# Substitutions in a nanobody against a winged helix-turn-helix protein

The target was a winged helix-turn-helix domain-containing protein from a Planctomycetaceae bacterium, possibly one domain of a longer chain.

Target sequence: MSHEPEDTPPESPAGHHISIGLAAGEIWEYLKEHGPATQTRLTRELNLPRDLVLQGIGWLAREEKLVFREVRRSRLIELA

Starting nanobody (VHH): EVQLVESGGGLVQAGGSLRLSCVASGITISLNLLAWYRQPPGNERDWVATIKSRHTMYADSVKGRFTVSRDNAKNTLYLQMNSLEPEDTATYYCWDHNNKIWGQGTLVTVSS

Backbone model:
């Protein structure tokens, strides 16, 4: 890391919630345009950190916008 | 050695403008989720603006006055601040959510 983390504050809760919302929007748009995808494909194709993609999936699931299916030992995520 | 370095801060009168820059080295930020935060004197760091791809979000207090953008060729994030008010006085930080790193900050002082 290029700077010493002697007093590195965390991202604020409000900013983090905005980041999750943007990630959820990116995921929703991807699934609408390209169809079902795994979490790994979403992470790679959207260039977002894995934790943020999982949080965005949770956001969409909470809003009842997703269906999860097991296909060939993979979990596909798709729009409801 | 990964770092973000902010610049462009200074003293400005109310109603004025400044453009802040955040230059990344050791990483490419072109596709990352990036944000500006600010910390007013004696207060906590508050969110200002976020950019991912071409989508942007702004705090209500700066909407219409501030514009976040980036220049991928220069690996740089910008914050254009117009119609500055004394309440905008703060140290401004850039944040790269993908790499979980902050810049060192650049001080903006807006006098009335």
């Amino acid at each position: 890391m290029s700077h010493e983390p002697e007093d590195t504050p965390p991202e604020s809760p409000a900013g983090h919630h905005i980041s999750i919302g943007l990630a959820a929007g990116e995921i929703w748009e991807y699934l609408k345009e390209h169809g079902p995808a795994t979490q790994t494909r979403l992470t790679r194709e959207l260039n977002l950190p894995r934790d943020l993609v999982l949080q965005g999936i949770g956001w969409l699931a909470r809003e009842e916008k997703l269906v999860f299916r097991e296909v060939r030992r993979s979990r596909l995520i798709e729009l409801a | 050695e990964v770092q973000l370095v902010e610049s462009g801060g200074g003293l400005v009168q109310a109603g004025g403008s400044l453009r802040l820059s955040c230059v990344a080295s050791g990483i490419t930020i072109s596709l990352n989720l990036l944000a500006w935060y600010r910390q007013p004197p004696g207060n906590e760091r508050d969110w200002v603006a976020t950019i991912k791809s071409r989508h942007t979000m702004y705090a209500d207090s700066v909407k219409g006055r501030f514009t976040v953008s980036r220049d991928n060729a220069k690996n740089t994030l910008y914050l254009q601040m117009n119609s500055l008010e004394p309440e905008d006085t703060a140290t401004y930080y850039c944040w790269d959510h993908n790499n979980k790193i902050w810049g060192q900050g650049t001080l903006v002082t807006v006098s009335s």

The target site combined helical residues, including I18, L22, E26, D51 and L52, with loops around E11 and N47–P49. Numbering runs sequentially along each chain, without an antibody scheme. All structures and binding outcomes were computed, and none was measured.

Each variant carried paired nanobody substitutions and was compared with the working design, the best so far. Residues below are the nanobody's unless marked as the target's.

## S53→N and H97→L

S53→N in CDR2 and H97→L in CDR3 were together predicted to be helpful. Serine had only grazed target E26, whereas the longer asparagine hydrogen-bonded to it. Leucine gave up histidine's hydrogen bond to target E11 but kept the packing against target P49 and L52, nonpolar partners that plausibly suited it. This variant became the working design.

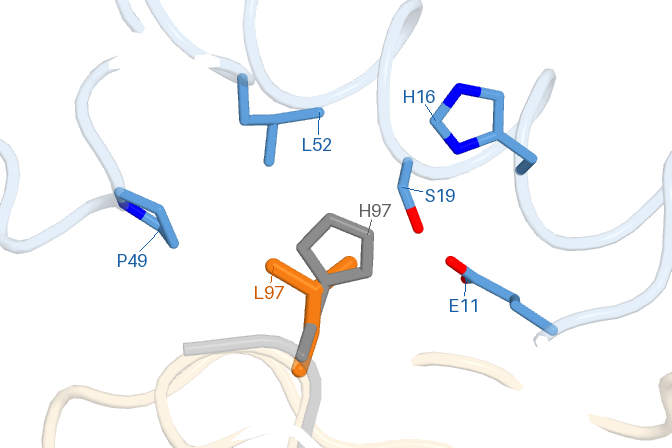
H97→L near target E11, P49 and L52, with the old side chain gray, the new one orange and target residues blue. Here and below, any dashes link polar atoms that lie close in one sampled model; the description keeps to bonds found in a majority of the models.

## W95→H and N98→I

With W95→H and N98→I in CDR3, the modelled interaction got much weaker, and no reliable pose emerged. W95 had touched target E11 only lightly, while N98 had hydrogen-bonded to the backbone of target N47. Isoleucine's side chain cannot form that bond, which may have contributed.

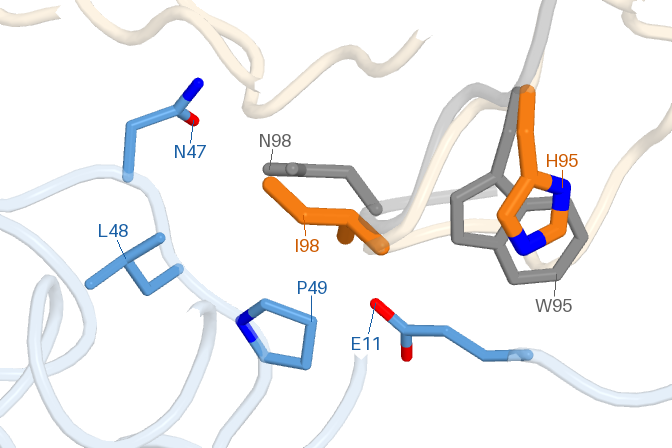
W95→H and N98→I, overlaid on the earlier pose, near target E11, N47 and P49.

## K52→R and M57→I

The CDR2 substitutions K52→R and M57→I made the modelled interaction much stronger. Arginine kept lysine's packing on target E26 and L48 and its hydrogen bond to the target L46 backbone, while adding a salt bridge to target E26. Isoleucine, like methionine, lay against target I18 and L22.

Elsewhere, Y37, W47 and W95 gained packing on target S12, A14 and E11, respectively. L31 and N32 lost contacts with target N47, and H55 lost its hydrogen bond to target E26. The salt bridge was a plausible source of the gain, though neither substitution was tested alone. Both were carried forward.

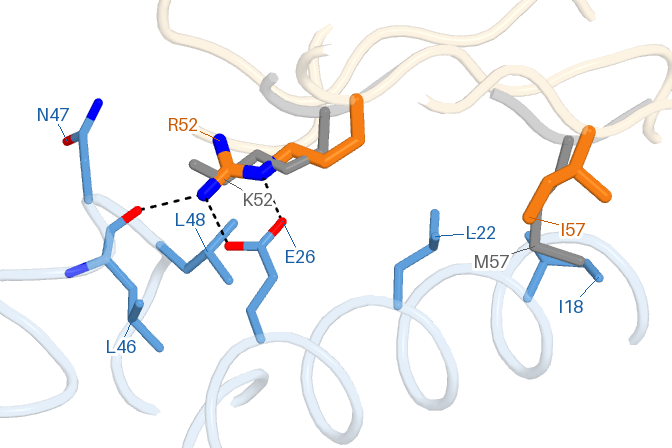
K52→R and M57→I near target I18, L22, E26 and L46.

## L97→K and N98→E

L97→K and N98→E in CDR3 were predicted to be very harmful, leaving no dependable pose. Lysine put a charge where leucine had met target P49 and L52. Glutamate, unlike asparagine, had no side-chain donor for the target N47 backbone.

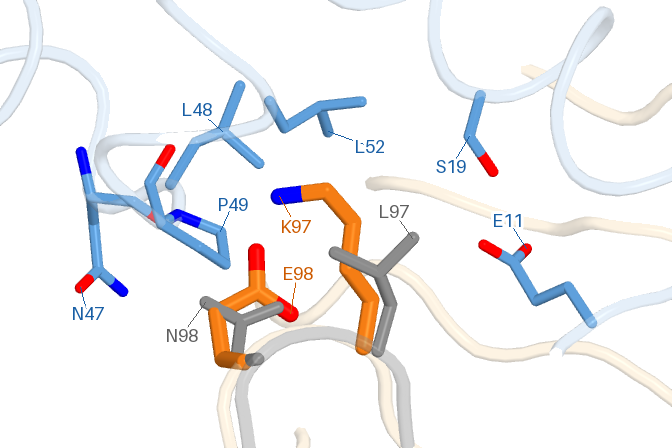
L97→K and N98→E, overlaid on the earlier pose, near target N47, P49 and L52.

## I57→M and L97→H

Restoring starting residues with I57→M and L97→H greatly weakened the modelled interaction, and the nanobody could not be placed with confidence. In the starting design, methionine had packed on target I18 and L22, and histidine on target P49 and L52, just as their replacements did. The contacts therefore did not explain the result.

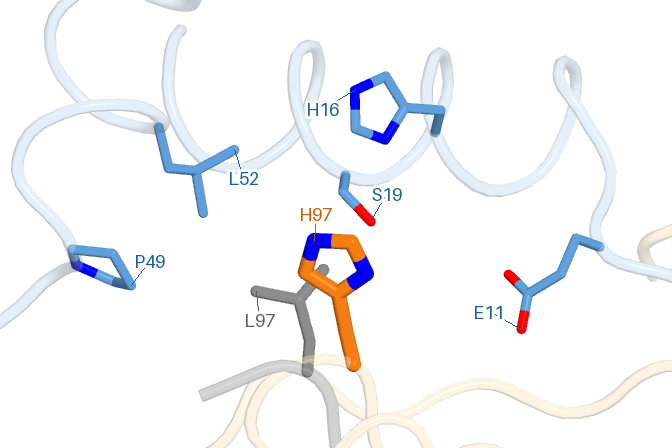
L97→H near target E11, P49 and L52.

## L97→F and I101→A

The CDR3 pair L97→F and I101→A was predicted to be highly harmful and yielded no trustworthy pose. I101 had only brushed target H3. Phenylalanine preserved the nonpolar character of position 97, but its ring may have fitted poorly against target P49 and L52.

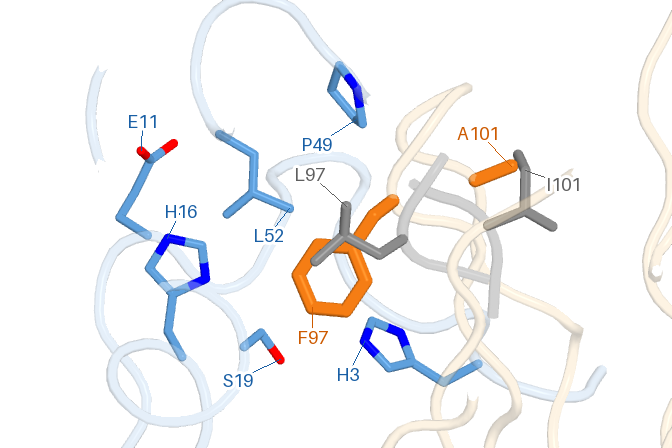
L97→F and I101→A near target H3, P49 and L52.

## I57→V and K100→R

I57→V in CDR2 and K100→R in CDR3 were predicted to be harmless, with the modelled interaction essentially unchanged. Arginine preserved the salt bridge to target D51, suggesting that either positive side chain could serve. The shorter valine retained target I18 but lost target L22, and L33 lost target L48. The working design was kept.

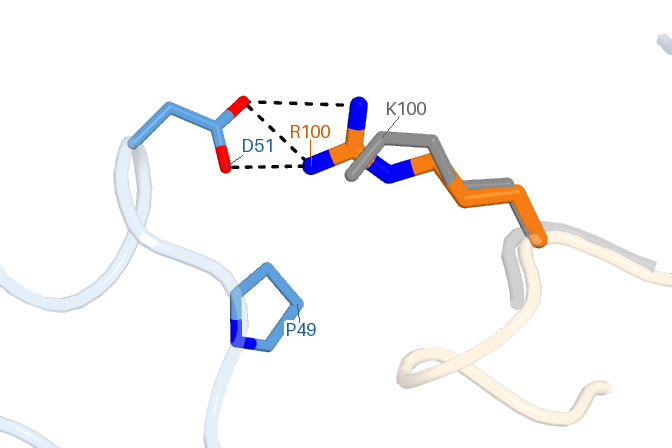
K100→R near target P49 and D51.

## N53→S and I57→F

The modelled interaction got weaker with N53→S and I57→F in CDR2. Serine lost the hydrogen bond to target E26, consistent with its shorter reach. Phenylalanine still covered target I18 and L22, but in CDR1, L31 lost its backbone hydrogen bond to target N47 and L33 left target L48.

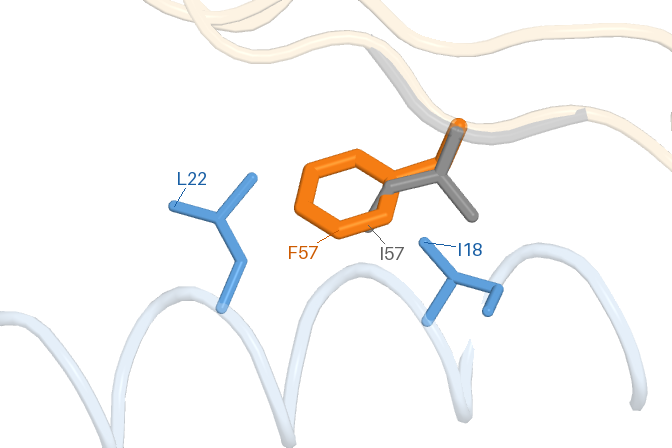
I57→F near target I18 and L22.

## L97→I and I101→V

L97→I and I101→V in CDR3 were predicted to be harmful. Isoleucine, which branches closer to the backbone than leucine, only skimmed target P49 and L52, suggesting that shape mattered here. Valine lost the faint contact with target H3. L33, W47 and N53 also lost contacts with target S19, A14 and E26, respectively.

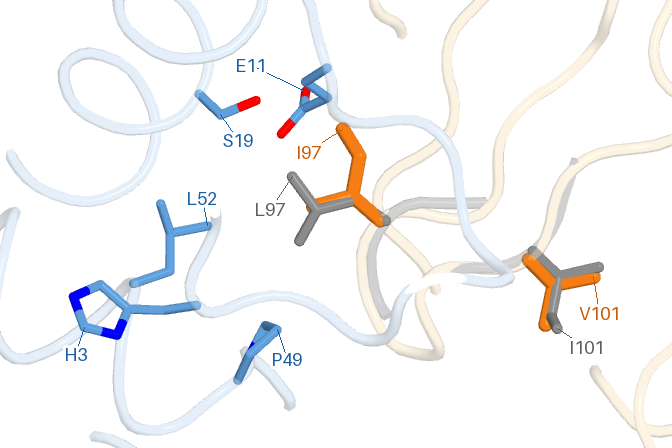
L97→I and I101→V near target H3, P49 and L52.

## R52→L and N99→V

R52→L in CDR2 with N99→V in CDR3 left the modelled interaction far weaker. Leucine packed on target L22, E26 and L48 but could supply neither the salt bridge to target E26 nor the hydrogen bond to the target L46 backbone. L31, L33 and W47 lost contacts too. Position 99 had no lasting target contact before or after, making the loss of arginine the likelier cause.

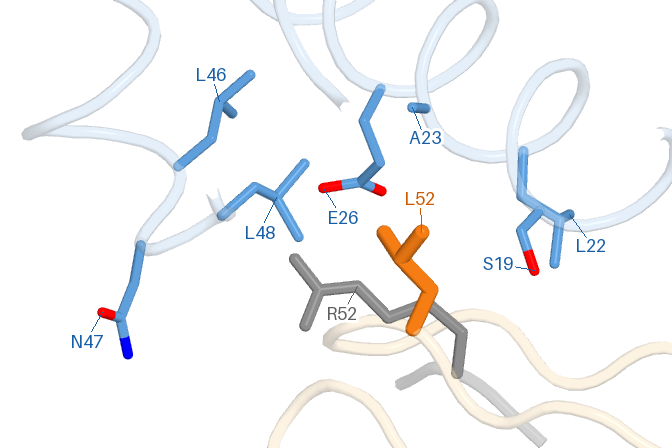
R52→L near target L22, E26, L46 and L48.

## W95→N and K100→E

A large harmful effect was predicted for W95→N and K100→E in CDR3. The smaller asparagine lost tryptophan's packing on target E11. Glutamate removed the salt bridge to target D51 and probably faced repulsion from that like charge. The L31 and N53 hydrogen bonds also disappeared, as did L97's packing on target P49.

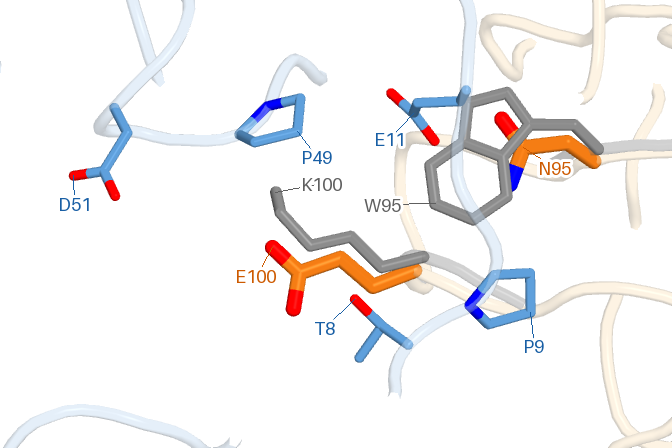
W95→N and K100→E near target E11 and D51.

## N99→I and I101→Y

After N99→I and I101→Y in CDR3, the modelled interaction was much weaker. Neither new residue touched the target consistently, and of the old pair only I101 had grazed target H3. The pose shifted, separating L31 from target N47 and costing Y37 its hydrogen bond and W95 its packing with target E11. An indirect effect on loop shape was possible, but the contacts did not establish a cause.

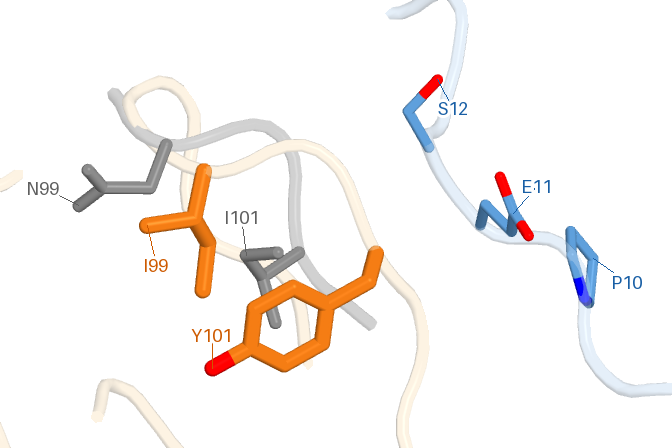
N99→I and I101→Y, with the old binder overlaid on the new pose, near target P10, E11 and S12.

## L31→D and N98→S

L31→D in CDR1 and N98→S in CDR3 were predicted to be strongly harmful. Serine kept the hydrogen bond to the target N47 backbone, but position 31 lost its own backbone bond to that residue. Since aspartate has the same backbone groups as leucine, the loop may have moved. W47 and K100 gained contacts with target S12 and P49, respectively, while R52, N53 and L97 lost theirs with target L48, E26 and P49.

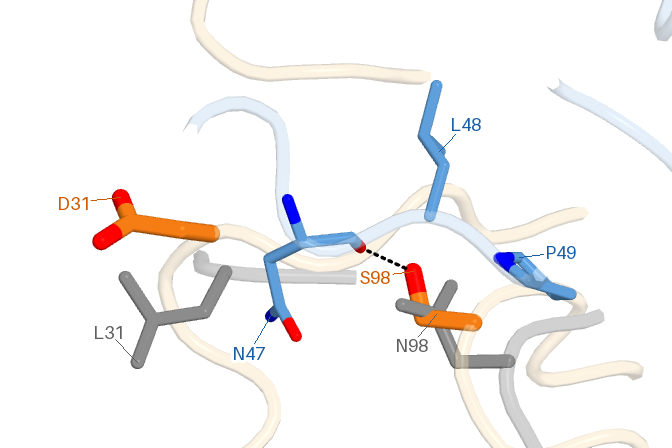
L31→D and N98→S near target N47, L48 and P49.

## L33→A and L97→A

The modelled interaction weakened sharply with L33→A in CDR1 and L97→A in CDR3, and no credible pose remained. L33 had rested on target S19 and L48, and L97 on target P49 and L52. Alanine's methyl group was probably too small to cover these largely nonpolar surfaces.

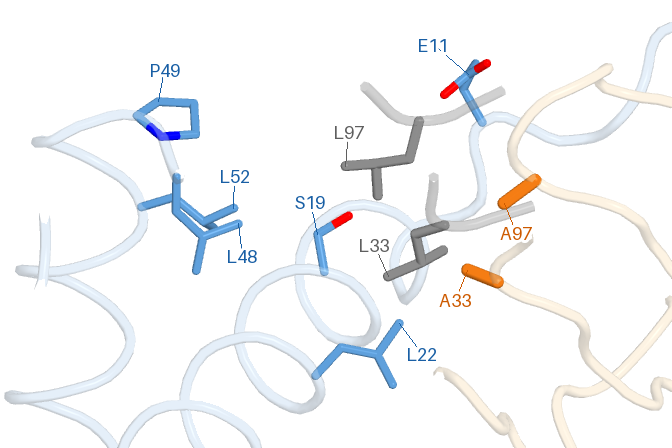
L33→A and L97→A near target S19, L48, P49 and L52.

## N99→L and K100→W

N99→L and K100→W in CDR3 were predicted to be very harmful, with the pose left uncertain. N99 had made no persistent target contact. The bulky, neutral tryptophan could not replace lysine's salt bridge to target D51, a plausible part of the loss.

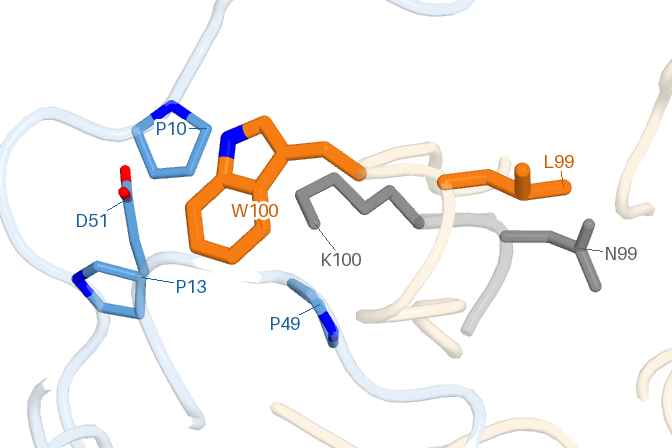
N99→L and K100→W near target P49 and D51.

## T50→S and I101→N

Combining T50→S in CDR2 with I101→N in CDR3 made the modelled interaction far weaker and gave no reliable placement. Serine lacked the methyl group of threonine, which had packed on target I18, and asparagine replaced a nonpolar residue only marginally touching target H3. Such small contacts did not readily explain so large a change.

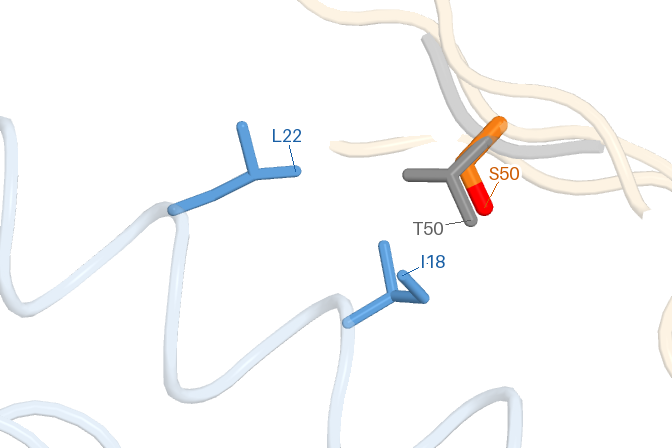
T50→S, overlaid on the earlier pose, near target I18 and L22.

## N53→K and L97→N

For N53→K in CDR2 and L97→N in CDR3, the predicted effect was severely harmful, and no pose was well supported. Lysine replaced the asparagine bonded to target E26, although its charge could in principle have suited that partner. At position 97, a polar amide was probably a poor match for target P49 and L52.

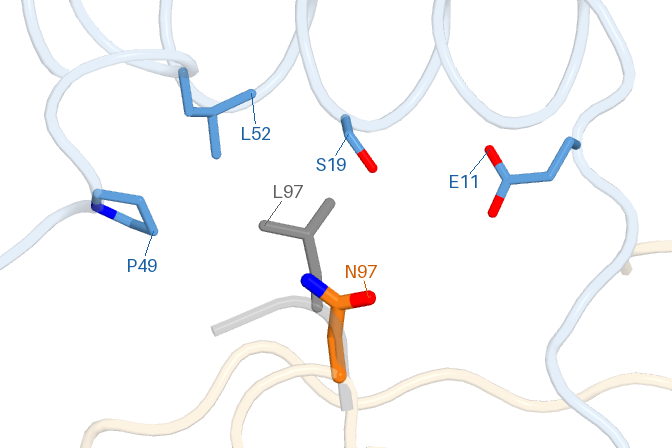
L97→N near target E11, P49 and L52.

## L33→F and R52→S

L33→F in CDR1 and R52→S in CDR2 produced a much weaker modelled interaction. Phenylalanine left target S19 and spread across target L22, A23, E26, L48 and L52. Serine packed only on target L22, losing arginine's salt bridge and its bond to the target L46 backbone. R54 paired with target E26 instead, but L31, Y37 and W47 lost contacts. The broader packing and substitute salt bridge apparently did not compensate.

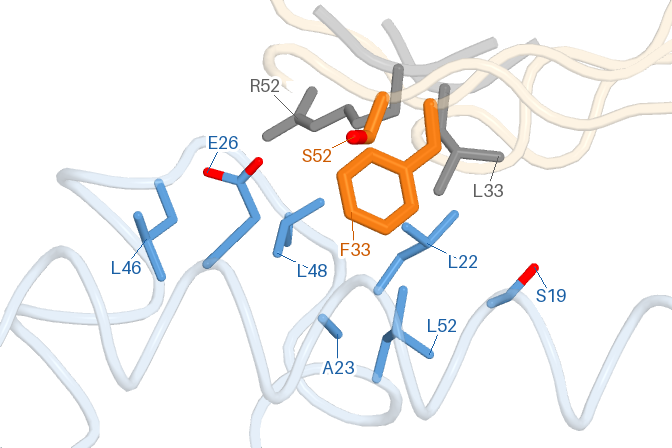
L33→F and R52→S near target L22, E26, L46 and L48.

## The best design and what the predictions favored

The best design carried K52→R, S53→N, M57→I and H97→L. Its modelled interaction was much stronger than the starting design's, and its predicted interface was moderately confident.

Final sequence: EVQLVESGGGLVQAGGSLRLSCVASGITISLNLLAWYRQPPGNERDWVATIRNRHTIYADSVKGRFTVSRDNAKNTLYLQMNSLEPEDTATYYCWDLNNKIWGQGTLVTVSS

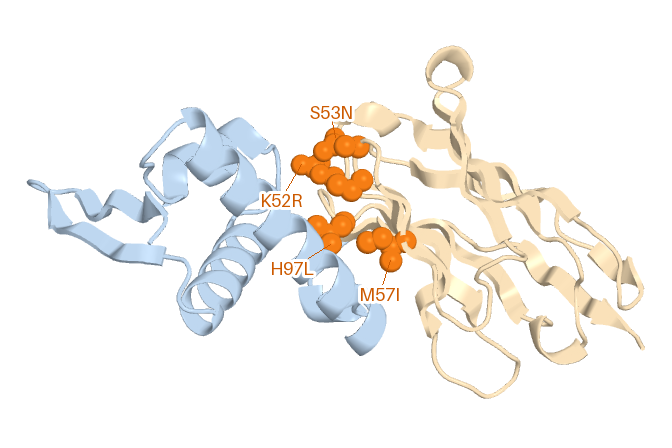
The final complex, with the target pale blue, the nanobody pale orange and side chains that differ from the start as orange spheres.

Because substitutions came in pairs, preferences at single positions remained inferences. The predictions favored positive side chains opposite the target's acidic residues: R52 at target E26, supported by a hydrogen bond from N53, and lysine or arginine at position 100 for target D51.

They also favored medium-sized aliphatic side chains: L97 on target P49 and L52, L33 on target S19 and L48, and isoleucine or valine at position 57 by target I18. The L31 backbone and the hydrogen-bonding N98 held target N47. W95 and the framework aromatics Y37, W47 and W102 lined the target's N-terminal loop and adjoining helix.

The predictions argued against removing the positive charge at position 52 or 100, shrinking the leucines at 33 and 97, or placing polar, aromatic or differently branched residues at 97. Positions 99 and 101 could not be assumed free to vary, since every variant altering either was predicted to be harmful despite their minimal target contact.